Designing a minibinder for ribosomal protein eS4

The target, from the arthropod small ribosomal subunit protein eS4: MQRLIKVDGEVRTDSNYPAGFMDVITIDNTGEYFRLVYNVKGCFAIHRITAEYKLCKVRRVQVGPKGIPFITTHDGRTIRYPDPLVKVNDTIQLDIATNKIMDFIKFDSGNLWMIIGGCNLGRVGTTINRERYPGSFDIAHVKDALGHLFATRLNNVFIIGKGSKAYISLPRDKGC

The starting binder, a helical design of 64 residues: PSPVYEFLEAIVRILEYLKRRNDRSQASLIRRLLRIASQMLKNSDDREGKRKLREARRRYRELA

Predicted complex (target, then binder):
Amino acid sequence: MQRLIKVDGEVRTDSNYPAGFMDVITIDNTGEYFRLVYNVKGCFAIHRITAEYKLCKVRRVQVGPKGIPFITTHDGRTIRYPDPLVKVNDTIQLDIATNKIMDFIKFDSGNLWMIIGGCNLGRVGTTINRERYPGSFDIAHVKDALGHLFATRLNNVFIIGKGSKAYISLPRDKGC
Amino acid sequence: PSPVYEFLEAIVRILEYLKRRNDRSQASLIRRLLRIASQMLKNSDDREGKRKLREARRRYRELA
């Protein structure tokens, strides 16, 4: 009987495989699951969870061989036959055991977001004003839950909930 | 107990198991997880979590 640590349901032994944001760590001796998230100070926090799923941001929507549609997620996963309404920057709720999309959340203002990069790492809010710069990267002008306005690259904005309801537990401001 | 304490407690149990089997295949992953836990506790007032981190580090040294 094997008692090993899994990251996203897979045993990892490679020293170059980092655990990162939204990853689910499974400790097999008790079937315990833990999720890595950011707190409001931009540091990792960990939560015990009961359901083995993760949120994944859609990076690409493509058509593969034989016209088969697929998406590529922020963590490098490829998922075939996504719902046609799933677009780039949307968030999927992925069942880790089956690699199936359980639900998805549109990248729209009014949905709960978290900043996953830059100097505003870990901030949350619901207000997004997207601005596209031709020939350059996209900028999101956002307002966090405390009313602070800032600009960030669009790729730093990770949708984590529908409206104000989070699909993951958010940490209280402790530690770090 | 705090979420970090629960995480570290599970790490200690797996470290005990791996030591009995002399299995070092996940040592680098465990070191990274302990580093992450250490950062979570750095400016924390979680005394139980810090105590558990010290225990986990001791057992990690015995494995590695």

The target site has a hydrophobic strand surface (Ile25, Ile27, Phe34, Leu36, Phe44, Ile46), bordered by the N-terminal segment around Arg3 and Ile5 and by His47 and Arg48. The binder covers it with two helices and their connecting loop. Nothing here was measured: the structures and all changes in binding are computed. Each candidate makes substitutions in the running best, initially the starting binder, and is compared with it.

What does V12I/M40V do? Binder Val12 has no steady contact, while Met40 in helix 2 rests on target Phe44, Ala45 and Ile46.

Prediction: Affinity is essentially unchanged, and the running best stands. Ile12 makes no steady contact either, and Val40 keeps methionine's partners, suggesting that a long side chain is unnecessary there.

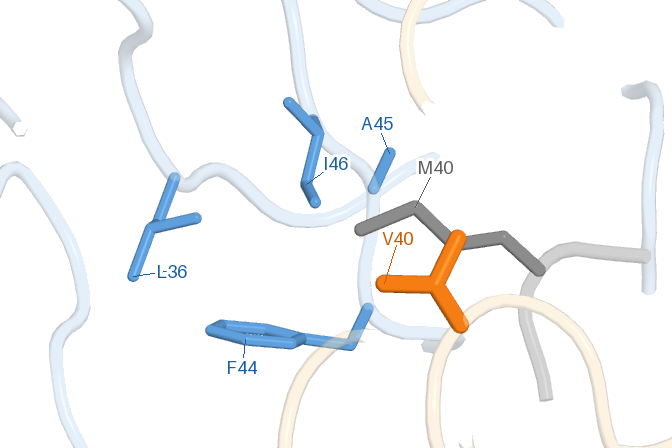
M40V beside target Phe44, Ala45 and Ile46, with the old side chain gray, the new one orange and target residues blue. In every panel, a dashed line is a polar contact in that particular model; the text goes by what most predictions agree on, which may be fewer bonds.

How does L33S/S44N fare? Binder Leu33 in helix 2 lies against target Ile5 and Ile25, and loop residue Ser44 grazes target Gly175.

Prediction: The modelled interaction gets weaker, and the binder cannot be placed reliably. Small, polar serine probably leaves hydrophobic surface uncovered, though S44N may contribute.

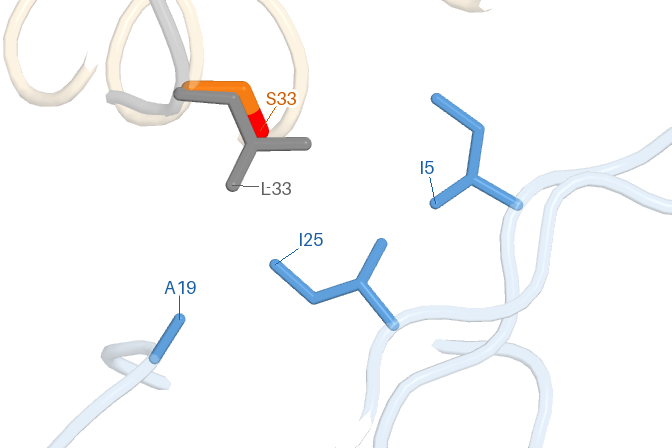
L33S, laid onto the earlier design's pose, near target Ile5, Ala19 and Ile25.

What about R20E/L33W? Binder Arg20 in helix 1 sits near the like-charged target Arg3, and Leu33 touches target Ile5 and Ile25.

Prediction: The pair is computed to be unfavorable, with no dependable binding arrangement. Glutamate should relieve the repulsion, so bulky tryptophan is the likelier problem.

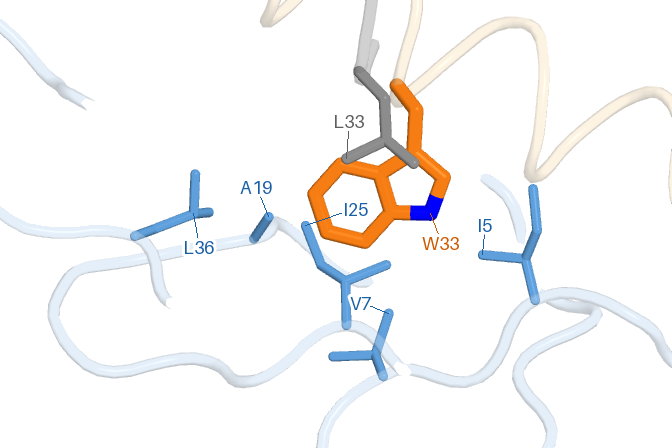
L33W among target Ile5, Val7, Ala19, Ile25 and Leu36.

What follows from P3K/F7W? In binder helix 1, Pro3 touches target Ile46, and Phe7 sits among target Ile25, Phe34 and Ile46.

Prediction: Predicted affinity falls, and the binder's position becomes uncertain. Tryptophan may be too large, or lysine may be repelled by target Arg48.

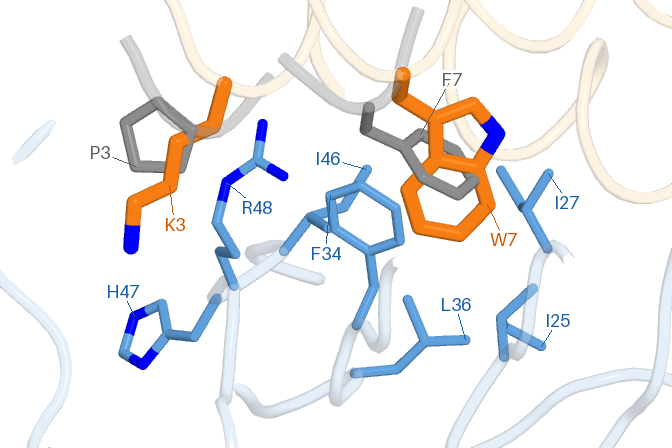
P3K/F7W with target Ile25, Phe34, Ile46, His47 and Arg48.

How does F7L/M40T compare? Binder Phe7 meets target Ile25, Phe34 and Ile46, while Met40 covers target Phe44, Ala45 and Ile46.

Prediction: The modelled interaction gets stronger, making this the running best. Leu7 trades target Ile25 for Ile27, and Thr40 only skims its surroundings. Binder Pro3 gains contact with target Arg48, and binder Glu6 with target Phe34. Smaller side chains may let the helices settle differently, but neither substitution can be credited alone.

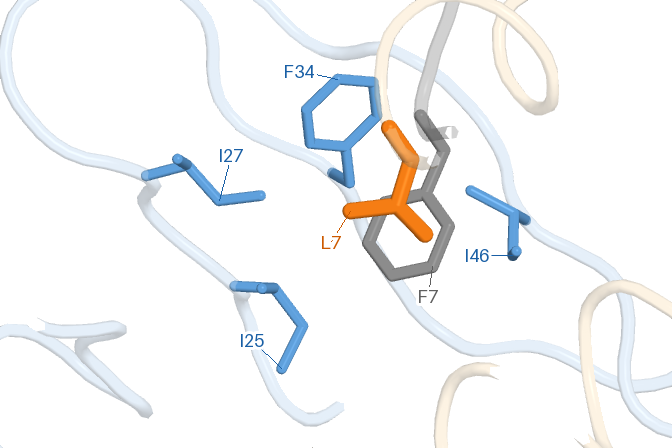
F7L among target Ile25, Ile27, Phe34 and Ile46.

What is the effect of L7F/R13D/Y17D? Along binder helix 1, Leu7 touches target Ile27, Phe34 and Ile46, Arg13 grazes target Thr30, and Tyr17 leans on target Gln2 and Arg3.

Prediction: Predicted affinity rises, and this becomes the running best, with Thr40 retained. The restored Phe7 adds target Ile25 to leucine's partners. Asp13 forms a salt bridge with target Arg3, which Asp17 only brushes. Binder Ile11 gains target Ile27, and binder Arg21 reaches target Gln2 and hydrogen-bonds to the Arg3 backbone. Charge complementarity and fuller packing may both help.

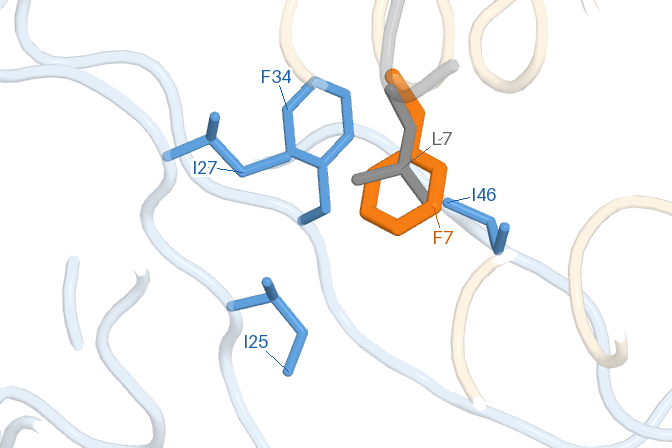
L7F among target Ile25, Ile27, Phe34 and Ile46.

What happens with L29F/D45V? Binder Leu29 in helix 2 rests on target Ile5 and Val7, and loop residue Asp45 has no lasting contact.

Prediction: The modelled interaction gets much weaker. Phe29 keeps both partners and its backbone hydrogen-bonds to target Asp14, while Val45 stays unengaged. However, binder Ser25 loses target Thr13, binder Leu33 loses target Ile25, and binder Arg32 loses its hydrogen bond to the target Ala19 backbone. The ring may displace its neighbors.

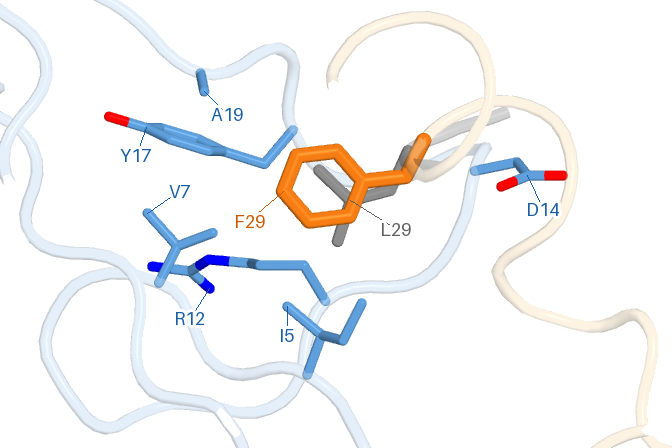
L29F near target Ile5, Val7, Arg12 and Asp14.

Where does V4Q/L33V lead? Binder Val4 in helix 1 lightly touches target Ile46, and Leu33 sits against target Ile5 and Ile25.

Prediction: Predicted affinity falls sharply, and no trustworthy placement emerges. Valine is hydrophobic but shorter than leucine and less suited to helices, so it may fit poorly. Gln4 could share the blame.

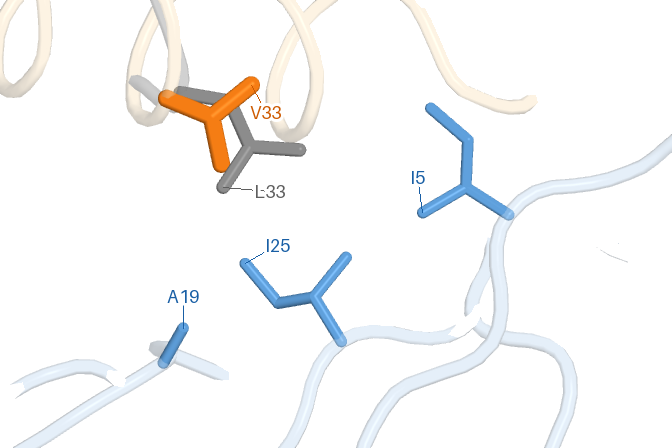
L33V near target Ile5, Ala19 and Ile25.

What does L29F/R32L bring? Binder Leu29 contacts target Ile5 and Val7. Binder Arg32, a turn along helix 2, lies on target Pro18 and hydrogen-bonds to the Ala19 backbone.

Prediction: This combination is computed to be strongly unfavorable. Phe29 adds target Arg12, and Leu32 keeps Pro18 but cannot make arginine's hydrogen bond. Binder Asn43 gains a bond to the target Cys176 backbone, yet binder Ser25 and Leu33 again lose target Thr13 and Ile25. The repeated losses point toward crowding by Phe29.

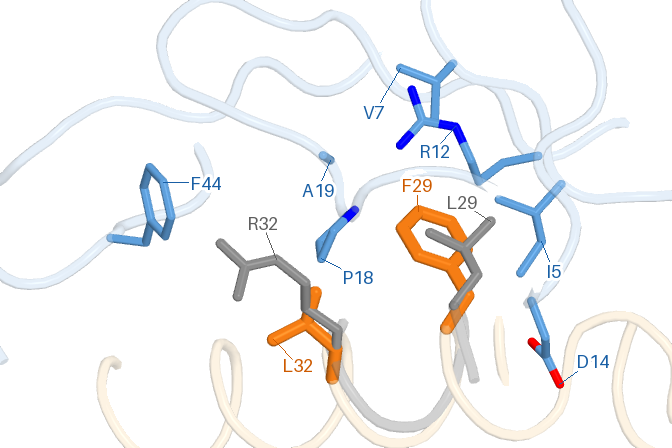
L29F/R32L with target Ile5, Val7, Arg12, Pro18 and Ala19.

How does F7H/S25D perform? Binder Phe7 is surrounded by target Ile25, Ile27, Phe34 and Ile46, and Ser25 in the connecting loop touches target Thr13.

Prediction: The modelled interaction gets far weaker, leaving the binder's location in doubt. Histidine's polar ring probably suits this hydrophobic patch poorly, although Asp25 may also cost something.

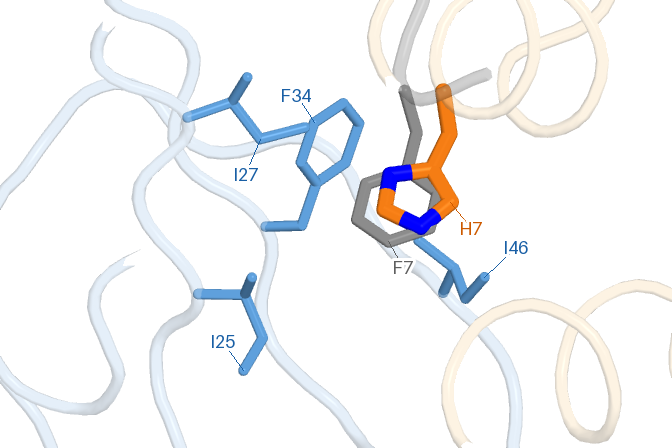
F7H among target Ile25, Ile27, Phe34 and Ile46.

What comes of P3E/K42E? Binder Pro3 now only skims target Phe34, Ile46 and Arg48, and Lys42 in helix 2 grazes target Cys176.

Prediction: The pair is computed to be favorable and becomes the running best. Glu3 lies against target His47 and hydrogen-bonds to it and to the Arg48 backbone, despite the like charge of nearby target Asp173. Glu42 has no steady partner. Binder Leu33 gains target Leu36, while binder Phe7 loses target Ile25. The new hydrogen bonds are the likeliest benefit, though Glu3 is not tested alone.

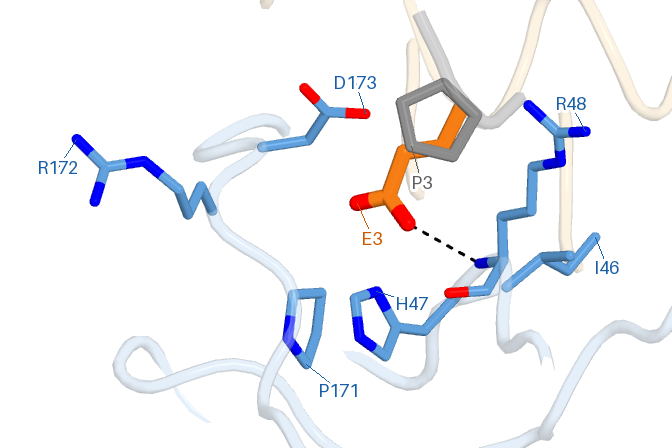
P3E beside target His47, Arg48 and Asp173.

What does D17E/A37E/N43L change? Binder Asp17 in helix 1, Ala37 in helix 2 and Asn43 in the following loop lightly touch target Arg3, Ile46 and Cys176, respectively.

Prediction: Predicted affinity falls. Glu17 and Glu37 press closer to target Arg3 and Ile46, and Leu43 brushes target Gly175. But binder Asp13 loses its salt bridge, binder Ile11 loses target Ile27, and binder Arg21 loses target Gln2. Longer Glu17 may compete for Arg3, and Glu37 puts charge against a hydrophobic residue.

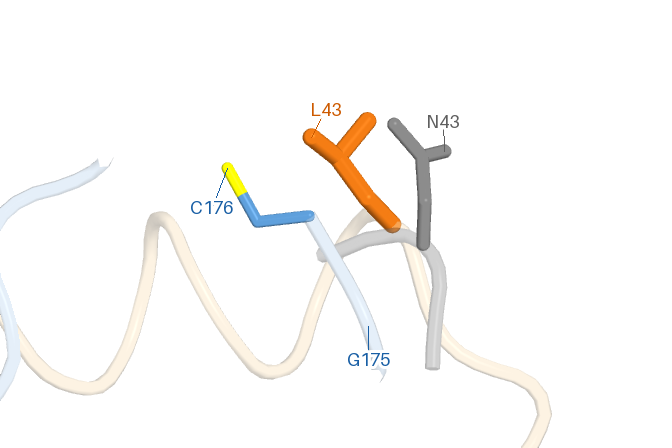
N43L near target Gly175 and Cys176.

How does R21K/L33M turn out? Binder Arg21 in helix 1 touches target Gln2 and hydrogen-bonds to the Arg3 backbone, while Leu33 contacts target Ile25 and Leu36.

Prediction: Despite their conservative chemistry, these substitutions are computed to be strongly unfavorable. Lys21 merely grazes target Met1 and Gln2, without the hydrogen bond, and Met33 keeps only Ile25. Binder Ile11 and Ile14 lose target Ile27 and Leu4, respectively. Side-chain shape seems to matter beyond charge or hydrophobicity.

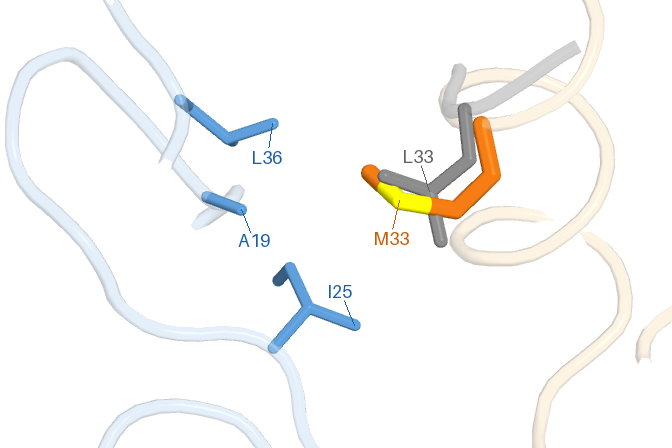
L33M near target Ala19, Ile25 and Leu36.

What results from E3P/R21K/S38A? Binder Glu3 hydrogen-bonds to target His47 and the Arg48 backbone, and Arg21 to the target Arg3 backbone. Binder Ser38 in helix 2 has no steady contact.

Prediction: Predicted affinity falls steeply. Pro3 touches target Arg48, Lys21 skims target Met1 and Gln2, and Ala38 remains unengaged. The Asp13 salt bridge also disappears, along with binder Ile14's contacts to target Arg3 and Leu4. Losing hydrogen bonds at both ends of helix 1 plausibly loosens it.

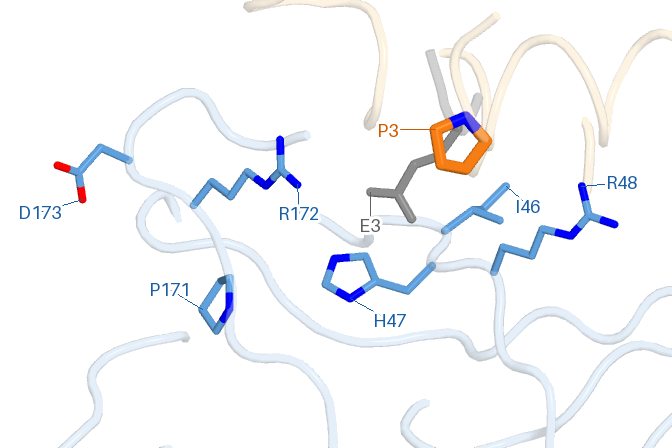
E3P beside target Ile46, His47 and Arg48.

And E3P/I14V? Binder Glu3 engages target His47 and Arg48, while Ile14, further along helix 1, nestles among target Arg3, Leu4, Ile5 and Ile27.

Prediction: The modelled interaction gets much weaker. Pro3 makes only glancing contacts, and Val14 loses target Leu4 and Ile27. Binder Asp17 gains a hydrogen bond to the target Arg3 backbone, apparently too little to compensate. A second setback with Pro3 supports a role for Glu3, without isolating it.

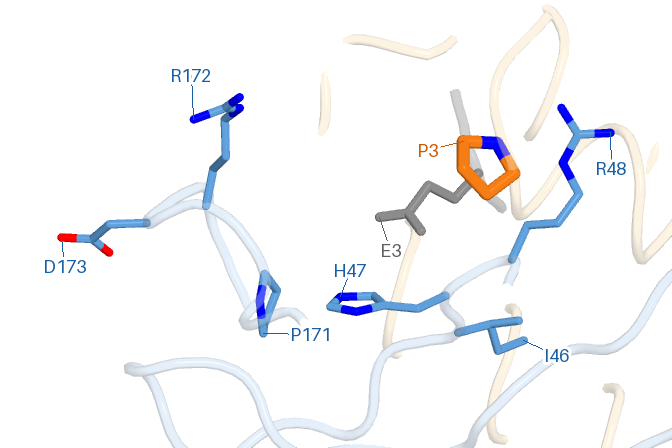
E3P near target His47, Arg48 and Asp173.

What does S25Q/I36V do? Binder Ser25 touches target Thr13, and binder Ile36 in helix 2 spans target Leu36, Phe44, Ala45 and Ile46.

Prediction: The change is computed to be highly unfavorable. Gln25 keeps Thr13 and adds a backbone-to-backbone hydrogen bond with target Asp14. Shorter Val36 no longer reaches target Leu36, which may leave a gap. The distant Asp13 salt bridge is lost too, for reasons the contacts do not reveal.

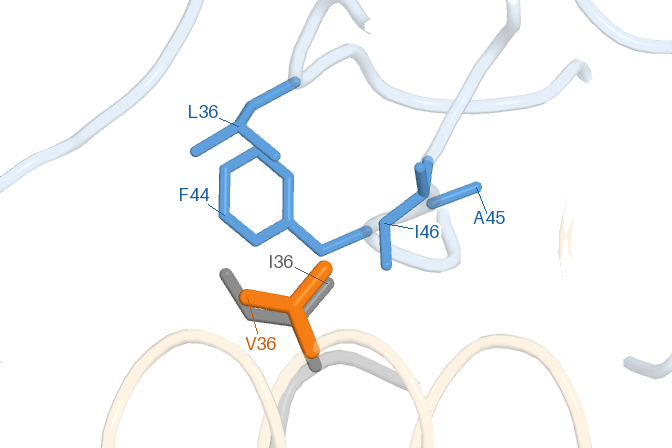
I36V against target Leu36, Phe44, Ala45 and Ile46.

How does R21N/S25E fare? Binder Arg21 engages target Gln2 and the Arg3 backbone, and Ser25 rests on target Thr13.

Prediction: Predicted affinity falls. Glu25 retains Thr13, but Asn21 only brushes Gln2 and lacks the backbone bond. Binder Asp23 gains a hydrogen bond to target Gln2, while binder Ile11, Ile14 and Leu33 each lose a hydrophobic partner. As with lysine, arginine's reach and hydrogen bonding seem hard to replace.

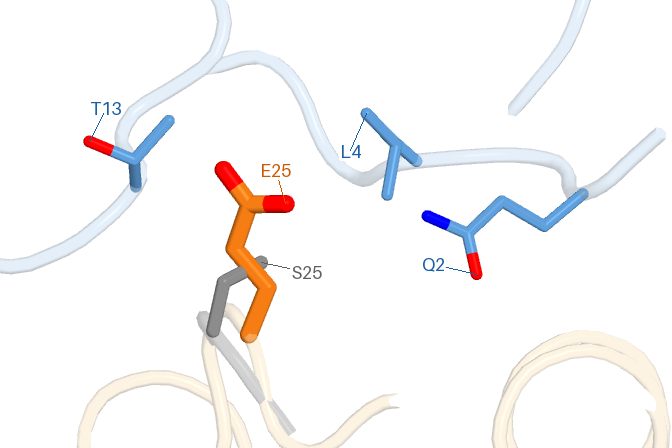
S25E near target Gln2, Leu4 and Thr13.

The best design overall is the P3E/K42E candidate, which carries P3E/R13D/Y17D/M40T/K42E relative to the start. Its predicted affinity is far higher than the starting binder's, and its interface is modelled with confidence.

Its sequence: PSEVYEFLEAIVDILEDLKRRNDRSQASLIRRLLRIASQTLENSDDREGKRKLREARRRYRELA

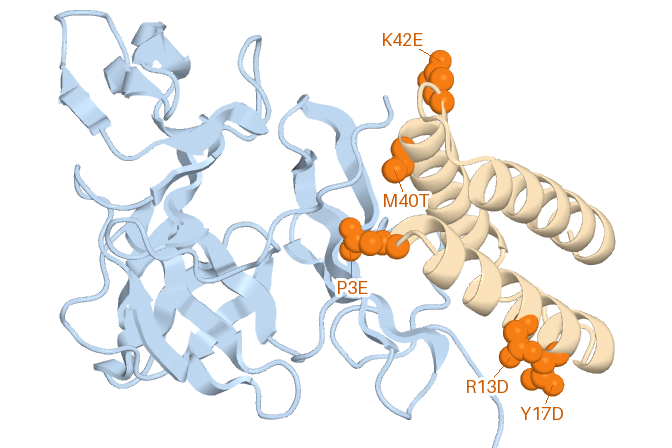
The final complex, with the target pale blue, the binder pale orange and side chains that differ from the start as orange spheres.

Against this target, the predictions favor a closely fitted hydrophobic center. Binder Phe7 covers target Ile27, Phe34 and Ile46, with leucine a workable alternative. Binder Ile14 and Leu29 meet the target's N-terminal segment around Ile5, while binder Leu33 and Ile36 cover target Ile25, Leu36 and Phe44. Binder position 40 accepts a small side chain, and Thr40 hydrogen-bonds to the target Phe44 backbone in the final model.

Around that center, the predictions favor polar partners: binder Glu3 for target His47, and binder Glu6 and Asp13 for salt bridges with target Arg48 and Arg3. Binder Arg21, Gln26 and Arg32 hydrogen-bond to the target backbone.

They disfavor tryptophan or histidine at binder position 7, phenylalanine at 29, valine at 14 or 36, a return to proline at 3, and every replacement tried for Arg21, Ser25 or Leu33. Because substitutions always came in combination, each of these preferences is an inference, best supported where several candidates agree.